Stepwise mutation of an 81-residue helical minibinder against a plant profilin

The target is profilin from land plants (Embryophyta), a small actin-binding protein; the sequence used may be one domain of it. Target sequence: MSWNAYVDDHLMAPFATGDTLTAAGIIGIDDQAMWAYSSKFPEMKPQEVKDIINAFEDSGPLAEKGLFLGGVKYLVVQGDPGVVIRGKKTQGGVTIKKTNMCLIIGLYDDPVTGGQCNSVVEKIGDYLCEQGF
The binder is a single chain of 81 residues. Starting sequence: MNKLYKVFEEAIKNKDTKKFEELKEIFRELLDEDDAENLIDIIDVLIDLFKDEKEFKKAFKFFRKTGEKRFESLGKKYGLQ

The predicted pose of the binder on its target:
């Protein structure tokens, strides 16, 4: 399965409600490059990617200053150290799941819930971990 | 800032939206734009979560873990007690 298929066919697949994530993407950890992304995925600034990767080792800076994707601020409201970061903005949010090789990112807006976003992003992330990624 | 943190924490616990607006004005007066916006963003996210009790409780618990130290650090930065 291609990296684009993980985004287009799985992360962006409609929920039972008919709604979808707003955007989704996969970023390689070592190269810090977009491996795949949906059409509405924000253009990530290099420092934003670095800050996210560092947050899985030390969450302090993002917990205090906020998490930024494409210049949009999210407050870190949940996470498991080294595994997942969950961010919230007004009427939307983000889930970032880390594997050994990549970051799986889902962005949502109301009426999609954080729970729906967490479920799909973490399921794809867990599958990729099982495949050795 | 310790007293202000306790007012902030109590307002969140009680979902006191009038108190939130008072707190936003206080933050803008006492803190620079960046620090004030960080606290105001927390308020706005928590208000947005009032419609979802499970997510609100998770977010509130998360912010309580570091909230007292955050306000202590702000107090030191601005020379406030």
């Amino acid at each position: 399965m291609s990296w684009n298929a993980y985004v287009d066919d799985h992360l962006m697949a409609p929920f039972a409600t008919g709604d979808t994530l707003t955007a989704a993407g996969i970023i390689g950890i070592d190269d810090q490059a977009m491996w795949a992304y949906s059409s509405k995925f924000p253009e990530m600034k290099p420092q934003e990617v670095k800050d996210i990767i560092n947050a899985f080792e030390d969450s302090g800076p993002l917990a205090e200053k906020g998490l930024f994707l494409g210049g949009v601020k999210y407050l870190v409201v949940q996470g498991d150290p080294g595994v997942v970061i969950r961010g919230k903005k007004t009427q939307g949010g983000v889930t970032i799941k880390k594997t050994n090789m990549c970051l799986i990112i889902g962005l949502y807006d109301d009426p999609v819930t954080g729970g729906q976003c967490n479920s799909v992003v973490e399921k794809i992330g867990d599958y990729l971990c099982e495949q050795g990624f | 800032m310790n007293k202000l943190y306790k007012v902030f924490e109590e307002a969140i616990k009680n979902k006191d939206t009038k108190k939130f607006e008072e707190l936003k004005e206080i933050f803008r007066e006492l803190l620079d734009e960046d620090d004030a916006e960080n606290l105001i963003d927390i308020i706005d996210v928590l208000i947005d979560l009032f419609k979802d009790e499970k997510e609100f409780k998770k977010a509130f618990k998360f912010f309580r873990k570091t909230g007292e130290k955050r306000f202590e650090s702000l107090g030191k930065k601005y020379g406030l007690q």

The site on profilin combines three kinds of surface. Strands supply a nonpolar strip, Leu75, Val76 and Val77, bordered by Gln78 and Gly79 and by the basic residues Lys73, Arg86, Lys88 and Lys89. Helices supply Ser59, Ala63, Glu64, Lys65, Gly114 and Gly115, and loops add Thr90, Gln91 and Asp110. The binder meets this site with its helices 3 and 4. In the starting design, binder Val45 on helix 3 and binder Phe62 and Phe63 on helix 4 lie against the nonpolar strip, while binder Asp41, Asp48 and Lys51 form salt bridges with target Lys73, Lys88 and Asp110. All structures here are model-generated, and every binding effect is a prediction scored from those models, not a measurement. Each mutant is built on the reference, meaning the best design so far, and replaces it only if it is predicted to bind better.

The D48Q, K51F mutant is predicted to be destabilizing for binding, and the starting design remains the reference. Both residues are on helix 3. Asp48 pairs with target Lys88, lies against Thr90 and Gln91 and hydrogen-bonds to the backbone of Gln91; Lys51 pairs with target Asp110. The model finds no reliable placement for the mutant. A likely reason is that both substitutions discard a charge that has an opposite partner on profilin, although the two effects cannot be separated.

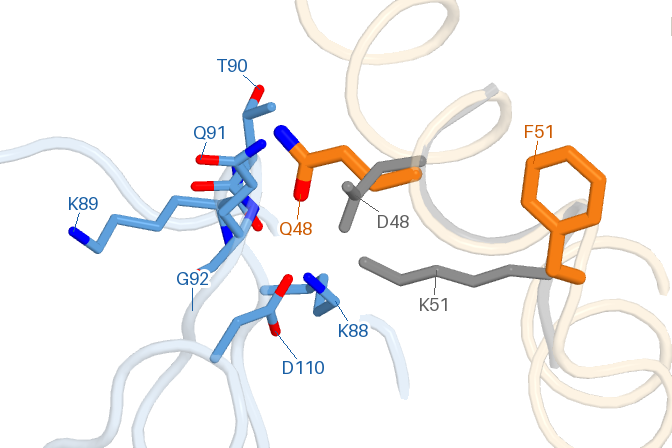
Close-up of D48Q and K51F laid onto the earlier design's pose, with the old side chains gray, the new ones orange and target Lys88, Lys89, Thr90, Gln91, Gly92 and Asp110 blue. The close-ups each come from a single predicted structure, whose polar contacts are dashed; the text follows the consensus of the predictions, so the two can differ.

For the L46I, F62Y mutant, the predicted strength of binding grows, and this mutant becomes the reference. Residue 46, on helix 3, has no steady contact with the target before or after. Residue 62, on helix 4, keeps its packing against target Val76, Val77 and Gln78 as tyrosine. Elsewhere, binder Arg70 gains a hydrogen bond to the backbone of Val76 and binder Ser73 one to Glu64, while Asp41 no longer packs on Leu75. Tyrosine plausibly suits this mixed patch because it stays aromatic while adding a polar group, but the gain belongs to the pair.

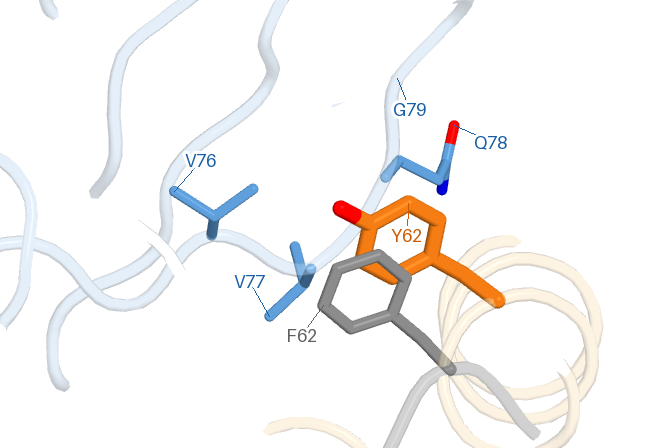
Close-up of F62Y beside target Val76, Val77, Gln78 and Gly79.

If L49I and Y62N are introduced into the reference, binding to profilin is expected to weaken greatly, so the reference is unchanged. Leu49, on helix 3, packs on target Lys88, and Tyr62 covers Val76, Val77 and Gln78. No dependable pose is obtained for the mutant. Asparagine is small and polar, so it probably gives the two valines far less nonpolar cover than tyrosine does; the share owed to L49I is unknown.

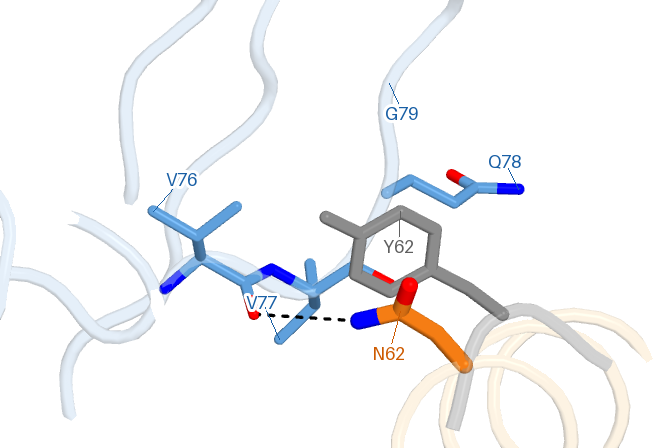
Close-up of Y62N beside target Val76, Val77, Gln78 and Gly79.

The V45E, K58T, S73R mutant has its predicted affinity marked sharply down, and the reference stays in place. Val45, on helix 3, packs on target Leu75, Lys88 and Lys89. On helix 4, Lys58 packs on Gln78 and Ser73 hydrogen-bonds to Glu64. The mutant yields no trustworthy interface. Glutamate at 45 could in principle attract the two lysines, so the loss may reflect a charge set against Leu75, but with three mutations the cause stays open.

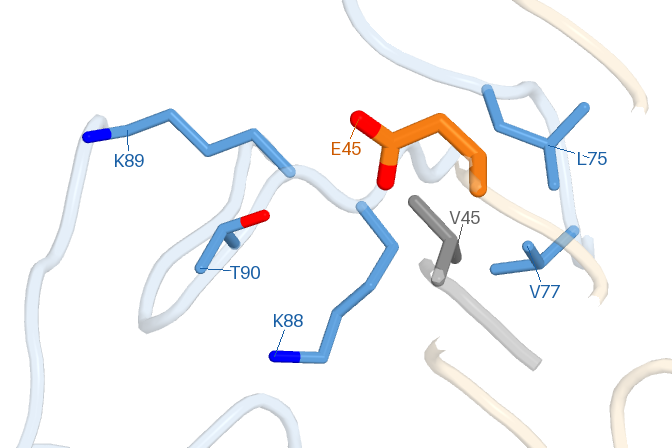
Close-up of V45E beside target Leu75, Val77, Lys88, Lys89 and Thr90.

The E55K, Y62I mutant is predicted to be strongly destabilizing for binding, and the reference is kept. Glu55, near the start of helix 4, makes only slight contact with target Gln78, Gly114 and Gly115, whereas Tyr62 lies across Val76, Val77 and Gln78. The model cannot settle on a pose. Isoleucine remains nonpolar, so greasiness alone may not satisfy position 62, where the aromatic ring and hydroxyl are both lost; the charge reversal at 55 could equally be responsible.

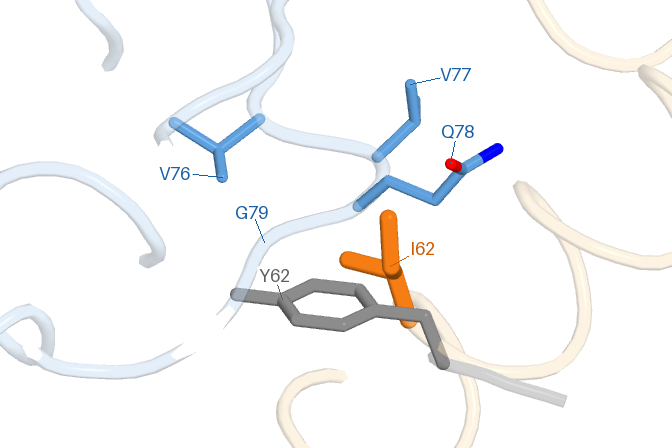
Close-up of Y62I laid onto the earlier design's pose, with target Val76, Val77, Gln78 and Gly79.

For the I42K mutant, the predicted strength of binding grows, and this mutant is the new reference. Residue 42 sits on helix 3 facing target Leu75. Isoleucine packs on Leu75, while lysine only grazes it, and the hydrogen bonds from binder Arg70 to the backbone of Val76 and from binder Ser73 to Glu64 disappear as well. On contacts alone this mutant looks poorer, so they do not explain the gain. Because the mutation is made alone, however, the predicted improvement is attributable to it.

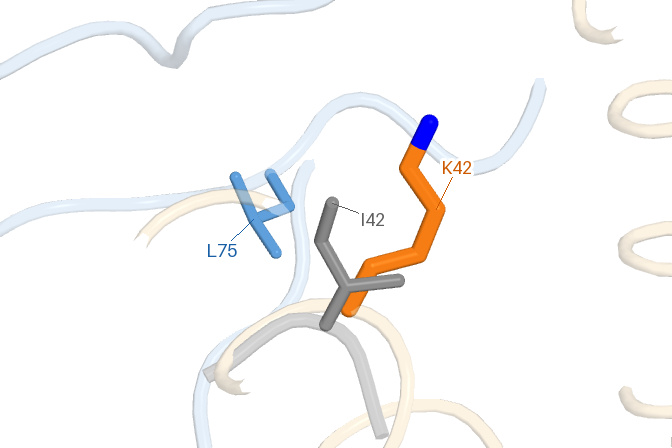
Close-up of I42K beside target Leu75.

If E55D is introduced into the reference, binding to the target is expected to weaken greatly, and the reference does not change. In the current model, Glu55 hydrogen-bonds to target Gln78. Aspartate carries the same charge on a shorter side chain, yet the mutant has no convincing pose. Reach is the plausible issue, since size is what differs here. As a single mutation, this is clear predicted evidence that position 55 is sensitive.

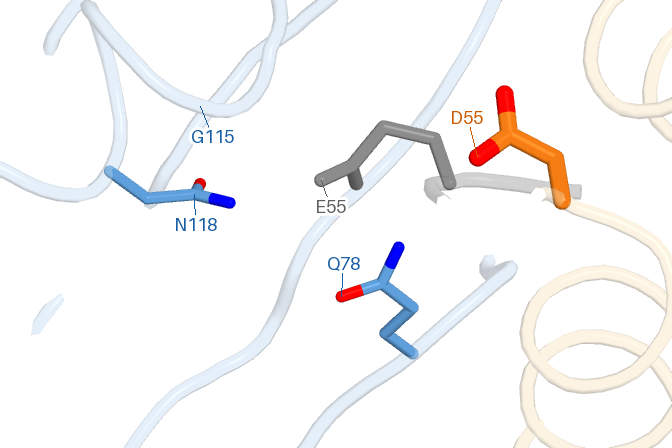
Close-up of E55D laid onto the earlier design's pose, with target Gln78, Gly115 and Asn118.

The L49F, R70Q, S73K mutant has its predicted affinity marked sharply down, leaving the reference as it was. Before mutation, Leu49 packs on target Lys88, Arg70 packs on target Glu64, and Ser73 has no steady contact. Afterwards, no interface can be modelled with confidence. R70Q removes a positive charge beside Glu64, but S73K adds one nearby on the same helix, so the contacts give no firm explanation for the size of the loss.

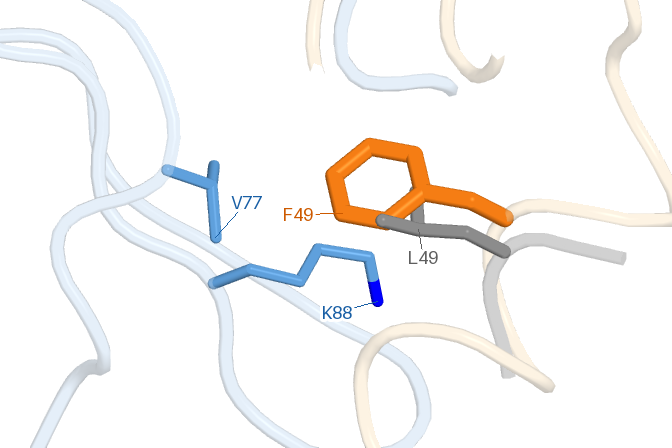
Close-up of L49F beside target Val77 and Lys88.

The L49F, F63L, S73K mutant is predicted to be stabilizing for binding, and it becomes the reference. Phe49 now packs on Val77 as well as Lys88. Leu63, on helix 4, packs on Leu75 and Val77, where Phe63 had no steady contact, and binder Lys73 forms a salt bridge with Glu64. Binder Lys42 also packs on Leu75 and hydrogen-bonds to the backbone of Glu64, and Ile46 now packs on Leu75. In exchange, Asp41 loses its salt bridge with target Lys73, and Lys58 its packing on Gln78. Fuller nonpolar cover plus a new charge pair is a reasonable account. L49F and S73K also occur in the preceding mutant, so neither is harmful in every setting.

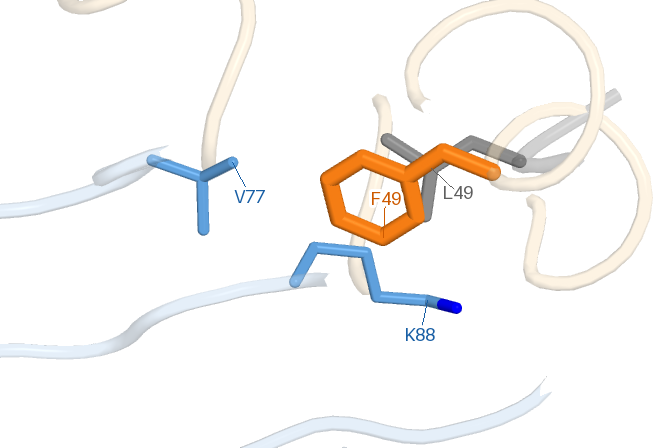
Close-up of L49F in this combination, beside target Val77 and Lys88.

For the K58E, R70Q mutant, the predicted strength of binding grows, and the reference is updated to it. On helix 4, Lys58 sits close to target Arg86, like charge near like; Glu58 lightly touches Gln78 and Arg86. Gln70 still packs on Glu64 but gives up the salt bridge Arg70 made there. Asn38 gains a hydrogen bond to the backbone of Glu64, Asp41 regains its pairing with target Lys73, and Asp52 pairs with Lys88. Lost are the Asp48 salt bridge with Lys88, the Asp52 hydrogen bond to the backbone of Gly114 and the Glu55 salt bridge with Arg86. Relief of the repulsion at Arg86 may contribute, though the mutations are not separated.

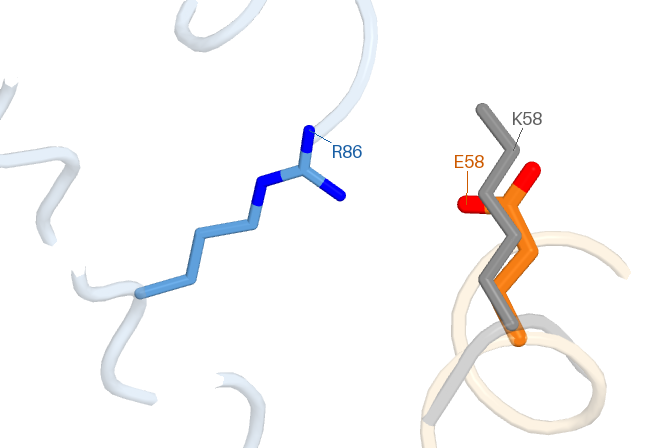
Close-up of K58E beside target Arg86.

If A59M and L63I are introduced into the reference, binding to profilin is expected to weaken greatly, and the reference stands. Both residues are on helix 4: Ala59 packs on Val77, and Leu63 on Leu75 and Val77. The mutant gives no usable pose. Both new side chains are nonpolar, so polarity is not the problem; the larger methionine may simply not fit beside Val77, but L63I could also matter.

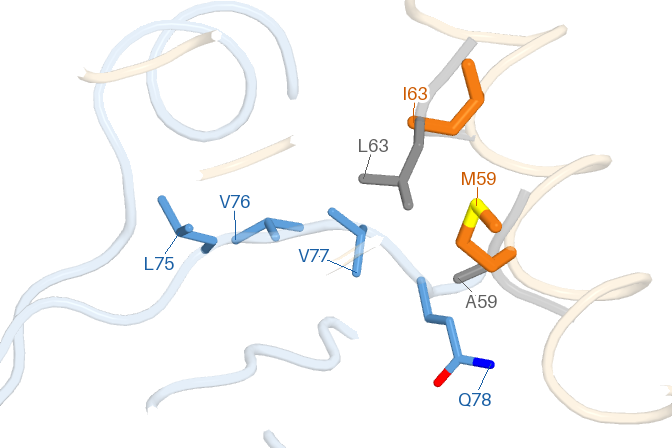
Close-up of A59M and L63I beside target Leu75, Val76, Val77 and Gln78.

The D44P mutant has its predicted affinity marked sharply down, so the reference is retained. Asp44 lies within helix 3 and has only marginal contact with target Thr90, so little direct binding is at stake. Proline disfavors the interior of a helix, and helix 3 carries much of the interface; a disturbed helix is therefore the likeliest reading of the missing confident pose.

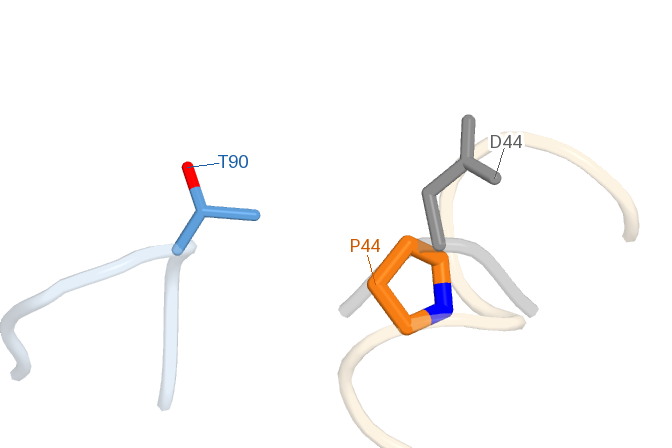
Close-up of D44P laid onto the earlier design's pose, with target Thr90.

The D44G, A59V mutant is predicted to be strongly destabilizing for binding, and the reference carries over. Asp44 again offers just a faint contact with Thr90, and Ala59 packs on Val77. No pose earns confidence. Glycine makes a helix more flexible and valine is bulkier than alanine, so either mutation could contribute, and the model does not tell them apart.

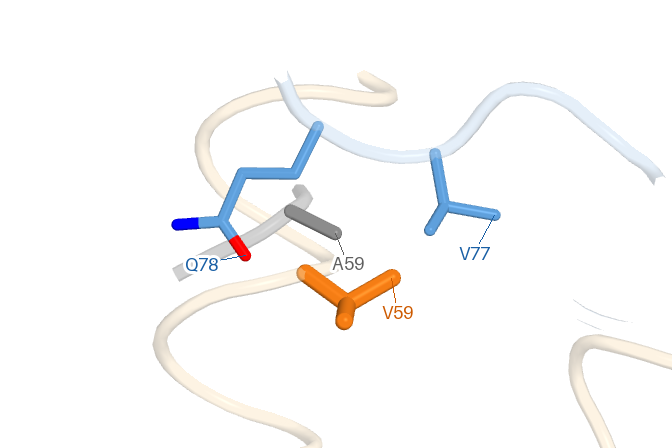
Close-up of A59V beside target Val77 and Gln78.

For the D41G, Y62R mutant, the predicted strength of binding shrinks greatly, and the reference remains. Asp41, on helix 3, holds a salt bridge with target Lys73. Tyr62 now hydrogen-bonds to Ser59 and packs on Ala63, Val76, Val77, Gln78 and Gly79. The mutant's interface cannot be placed reliably. Glycine has no side chain with which to pair with the lysine, and arginine brings a charge to a largely nonpolar patch, so both changes are plausible contributors.

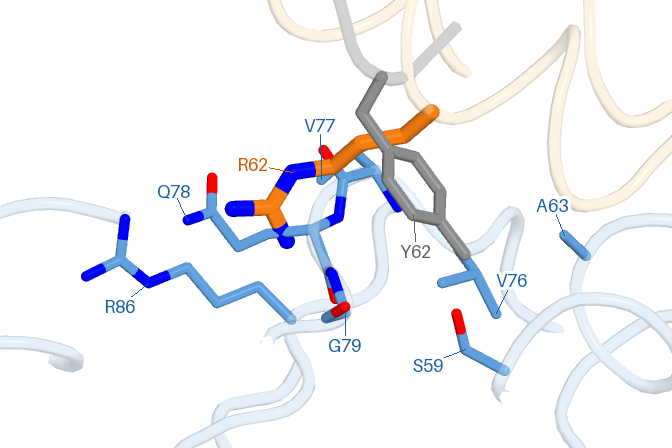
Close-up of Y62R laid onto the earlier design's pose, with target Ser59, Ala63, Val76, Val77, Gln78, Gly79 and Arg86.

If D48Y and K51R are introduced into the reference, binding to the target is expected to weaken greatly, and the reference is not replaced. Asp48 packs on Thr90 and hydrogen-bonds to the backbone of Gln91, and Lys51 pairs with target Asp110. No sound pose results. Arginine preserves the positive charge at 51, so the exchange of a small acid for a large aromatic at 48 is the more obvious suspect, without being proven.

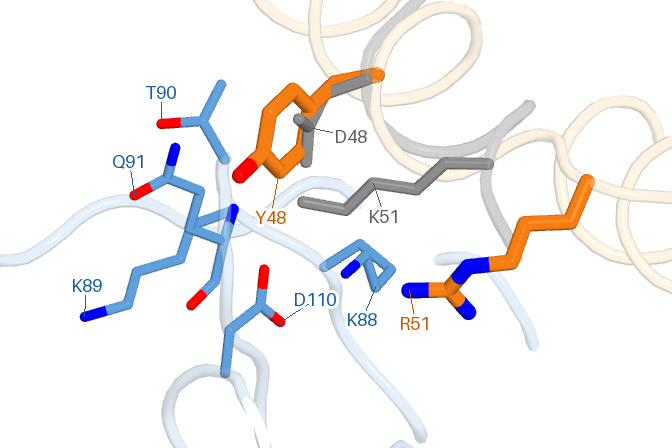
Close-up of D48Y and K51R laid onto the earlier design's pose, with target Lys88, Lys89, Thr90, Gln91 and Asp110.

The N38E, T66V, K73S mutant has its predicted affinity marked sharply down, and the reference persists. Asn38, on helix 3, hydrogen-bonds to the backbone of Glu64; on helix 4, Thr66 packs on Ala63 and binder Lys73 forms a salt bridge with Glu64. The modelled complex is not credible after mutation. N38E brings a negative charge near Glu64 while K73S removes a positive one, which together probably disfavor this acidic spot. The part played by T66V is unclear.

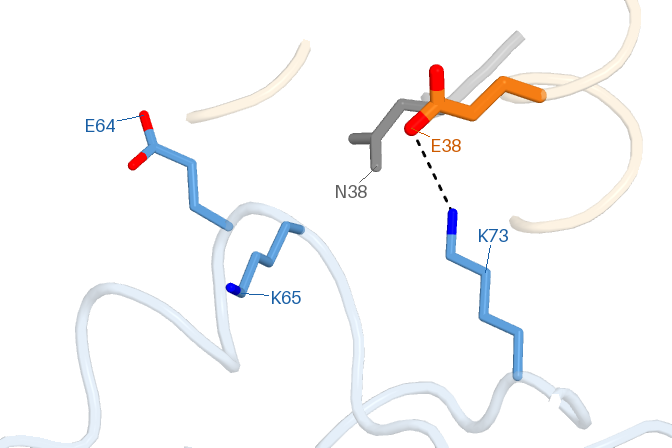
Close-up of N38E beside target Glu64, Lys65 and Lys73.

The F20L, F60Y mutant is predicted to be stabilizing for binding, and it becomes the reference. Residue 20 is on helix 2 and residue 60 on helix 4, and neither has a steady contact with profilin before or after mutation. The contacts therefore do not explain the gain. An indirect effect through the binder's own fold is possible, but nothing here demonstrates it.

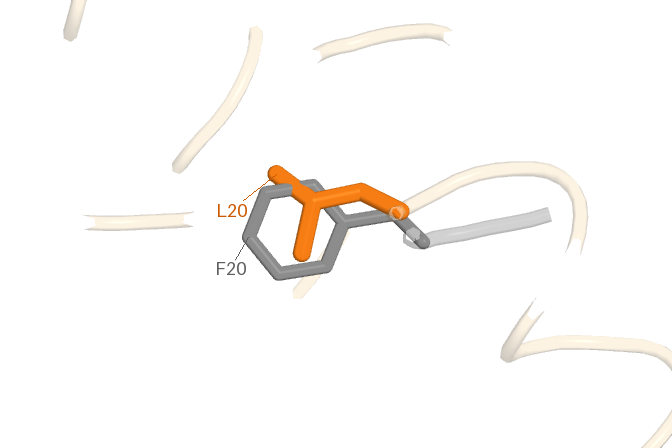
Close-up of F20L, with no target residue close enough to be drawn.

For the K42E, Y62M mutant, the predicted strength of binding shrinks greatly, and the reference is unchanged. Lys42 hydrogen-bonds to the backbone of Ala63 and Glu64 and packs on Leu75, while Tyr62 contacts Ser59, Ala63, Val76, Val77, Gln78 and Gly79. The model offers no confident arrangement for the pair. Glutamate at 42 would sit near target Glu64, an unfavorable match of charges, and methionine lacks the hydroxyl and ring of tyrosine; either or both may account for the loss.

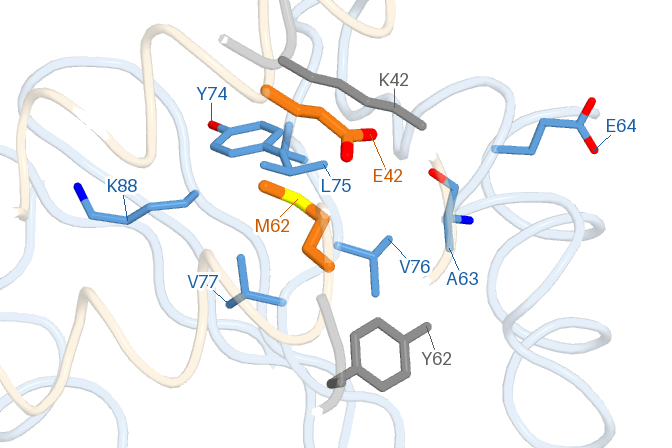
Close-up of Y62M and K42E laid onto the earlier design's pose, with target Ala63, Glu64, Tyr74, Leu75, Val76, Val77 and Lys88.

The overall best design is thus the F20L, F60Y mutant, which also carries L46I, F62Y, I42K, L49F, F63L, S73K, K58E and R70Q. It is predicted to bind far better than the starting design. Final sequence: MNKLYKVFEEAIKNKDTKKLEELKEIFRELLDEDDAENLIDKIDVIIDFFKDEKEFKEAYKYLRKTGEKQFEKLGKKYGLQ

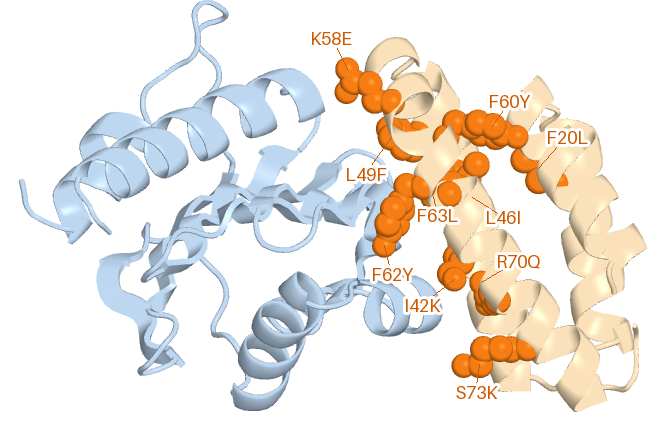
The whole final complex, with the target pale blue, the binder pale orange and the side chains that differ from the start shown as orange spheres.

Taken together, the predictions favor a binder that covers the strip Leu75, Val76 and Val77 with well-fitted nonpolar side chains and surrounds it with matched charges. Position 62 is central and favors tyrosine: asparagine, isoleucine, arginine and methionine all accompany large predicted losses, though always with a second mutation. Position 59 appears to want a small residue, since methionine and valine both fare badly in combinations. Leucine at 63 and valine at 45 serve the same strip. Phenylalanine at 49 reaches both Val77 and Lys88, but its benefit depends on its companions.

Around the strip, the modelled interface wants acids facing the target's basic residues, with Asp41 pairing with target Lys73 and Asp52 with Lys88, and bases facing its acids, with Lys51 pairing with Asp110 and binder Lys73 with Glu64. Asp48 serves Thr90 and the backbone of Gln91; both replacements tried there are predicted to do worse, each alongside a change at 51. Near Glu64, asparagine at 38 and lysine at 42 are favored, and added negative charge is best avoided. Lysine at 42 is supported by a single mutation, even though its first contacts do not show why. Glutamate at 55 should keep its full length, as the single change to aspartate is predicted to be very costly. At 58, glutamate avoids the like charge that lysine places near Arg86, while glutamine at 70 is acceptable in one combination and not in another.

Finally, contact is not everything. Proline at 44 should be avoided although that residue hardly meets the target, most likely because helix 3 must stay intact, and the predicted gain from the changes at 20 and 60 arises away from the interface for reasons the model leaves open.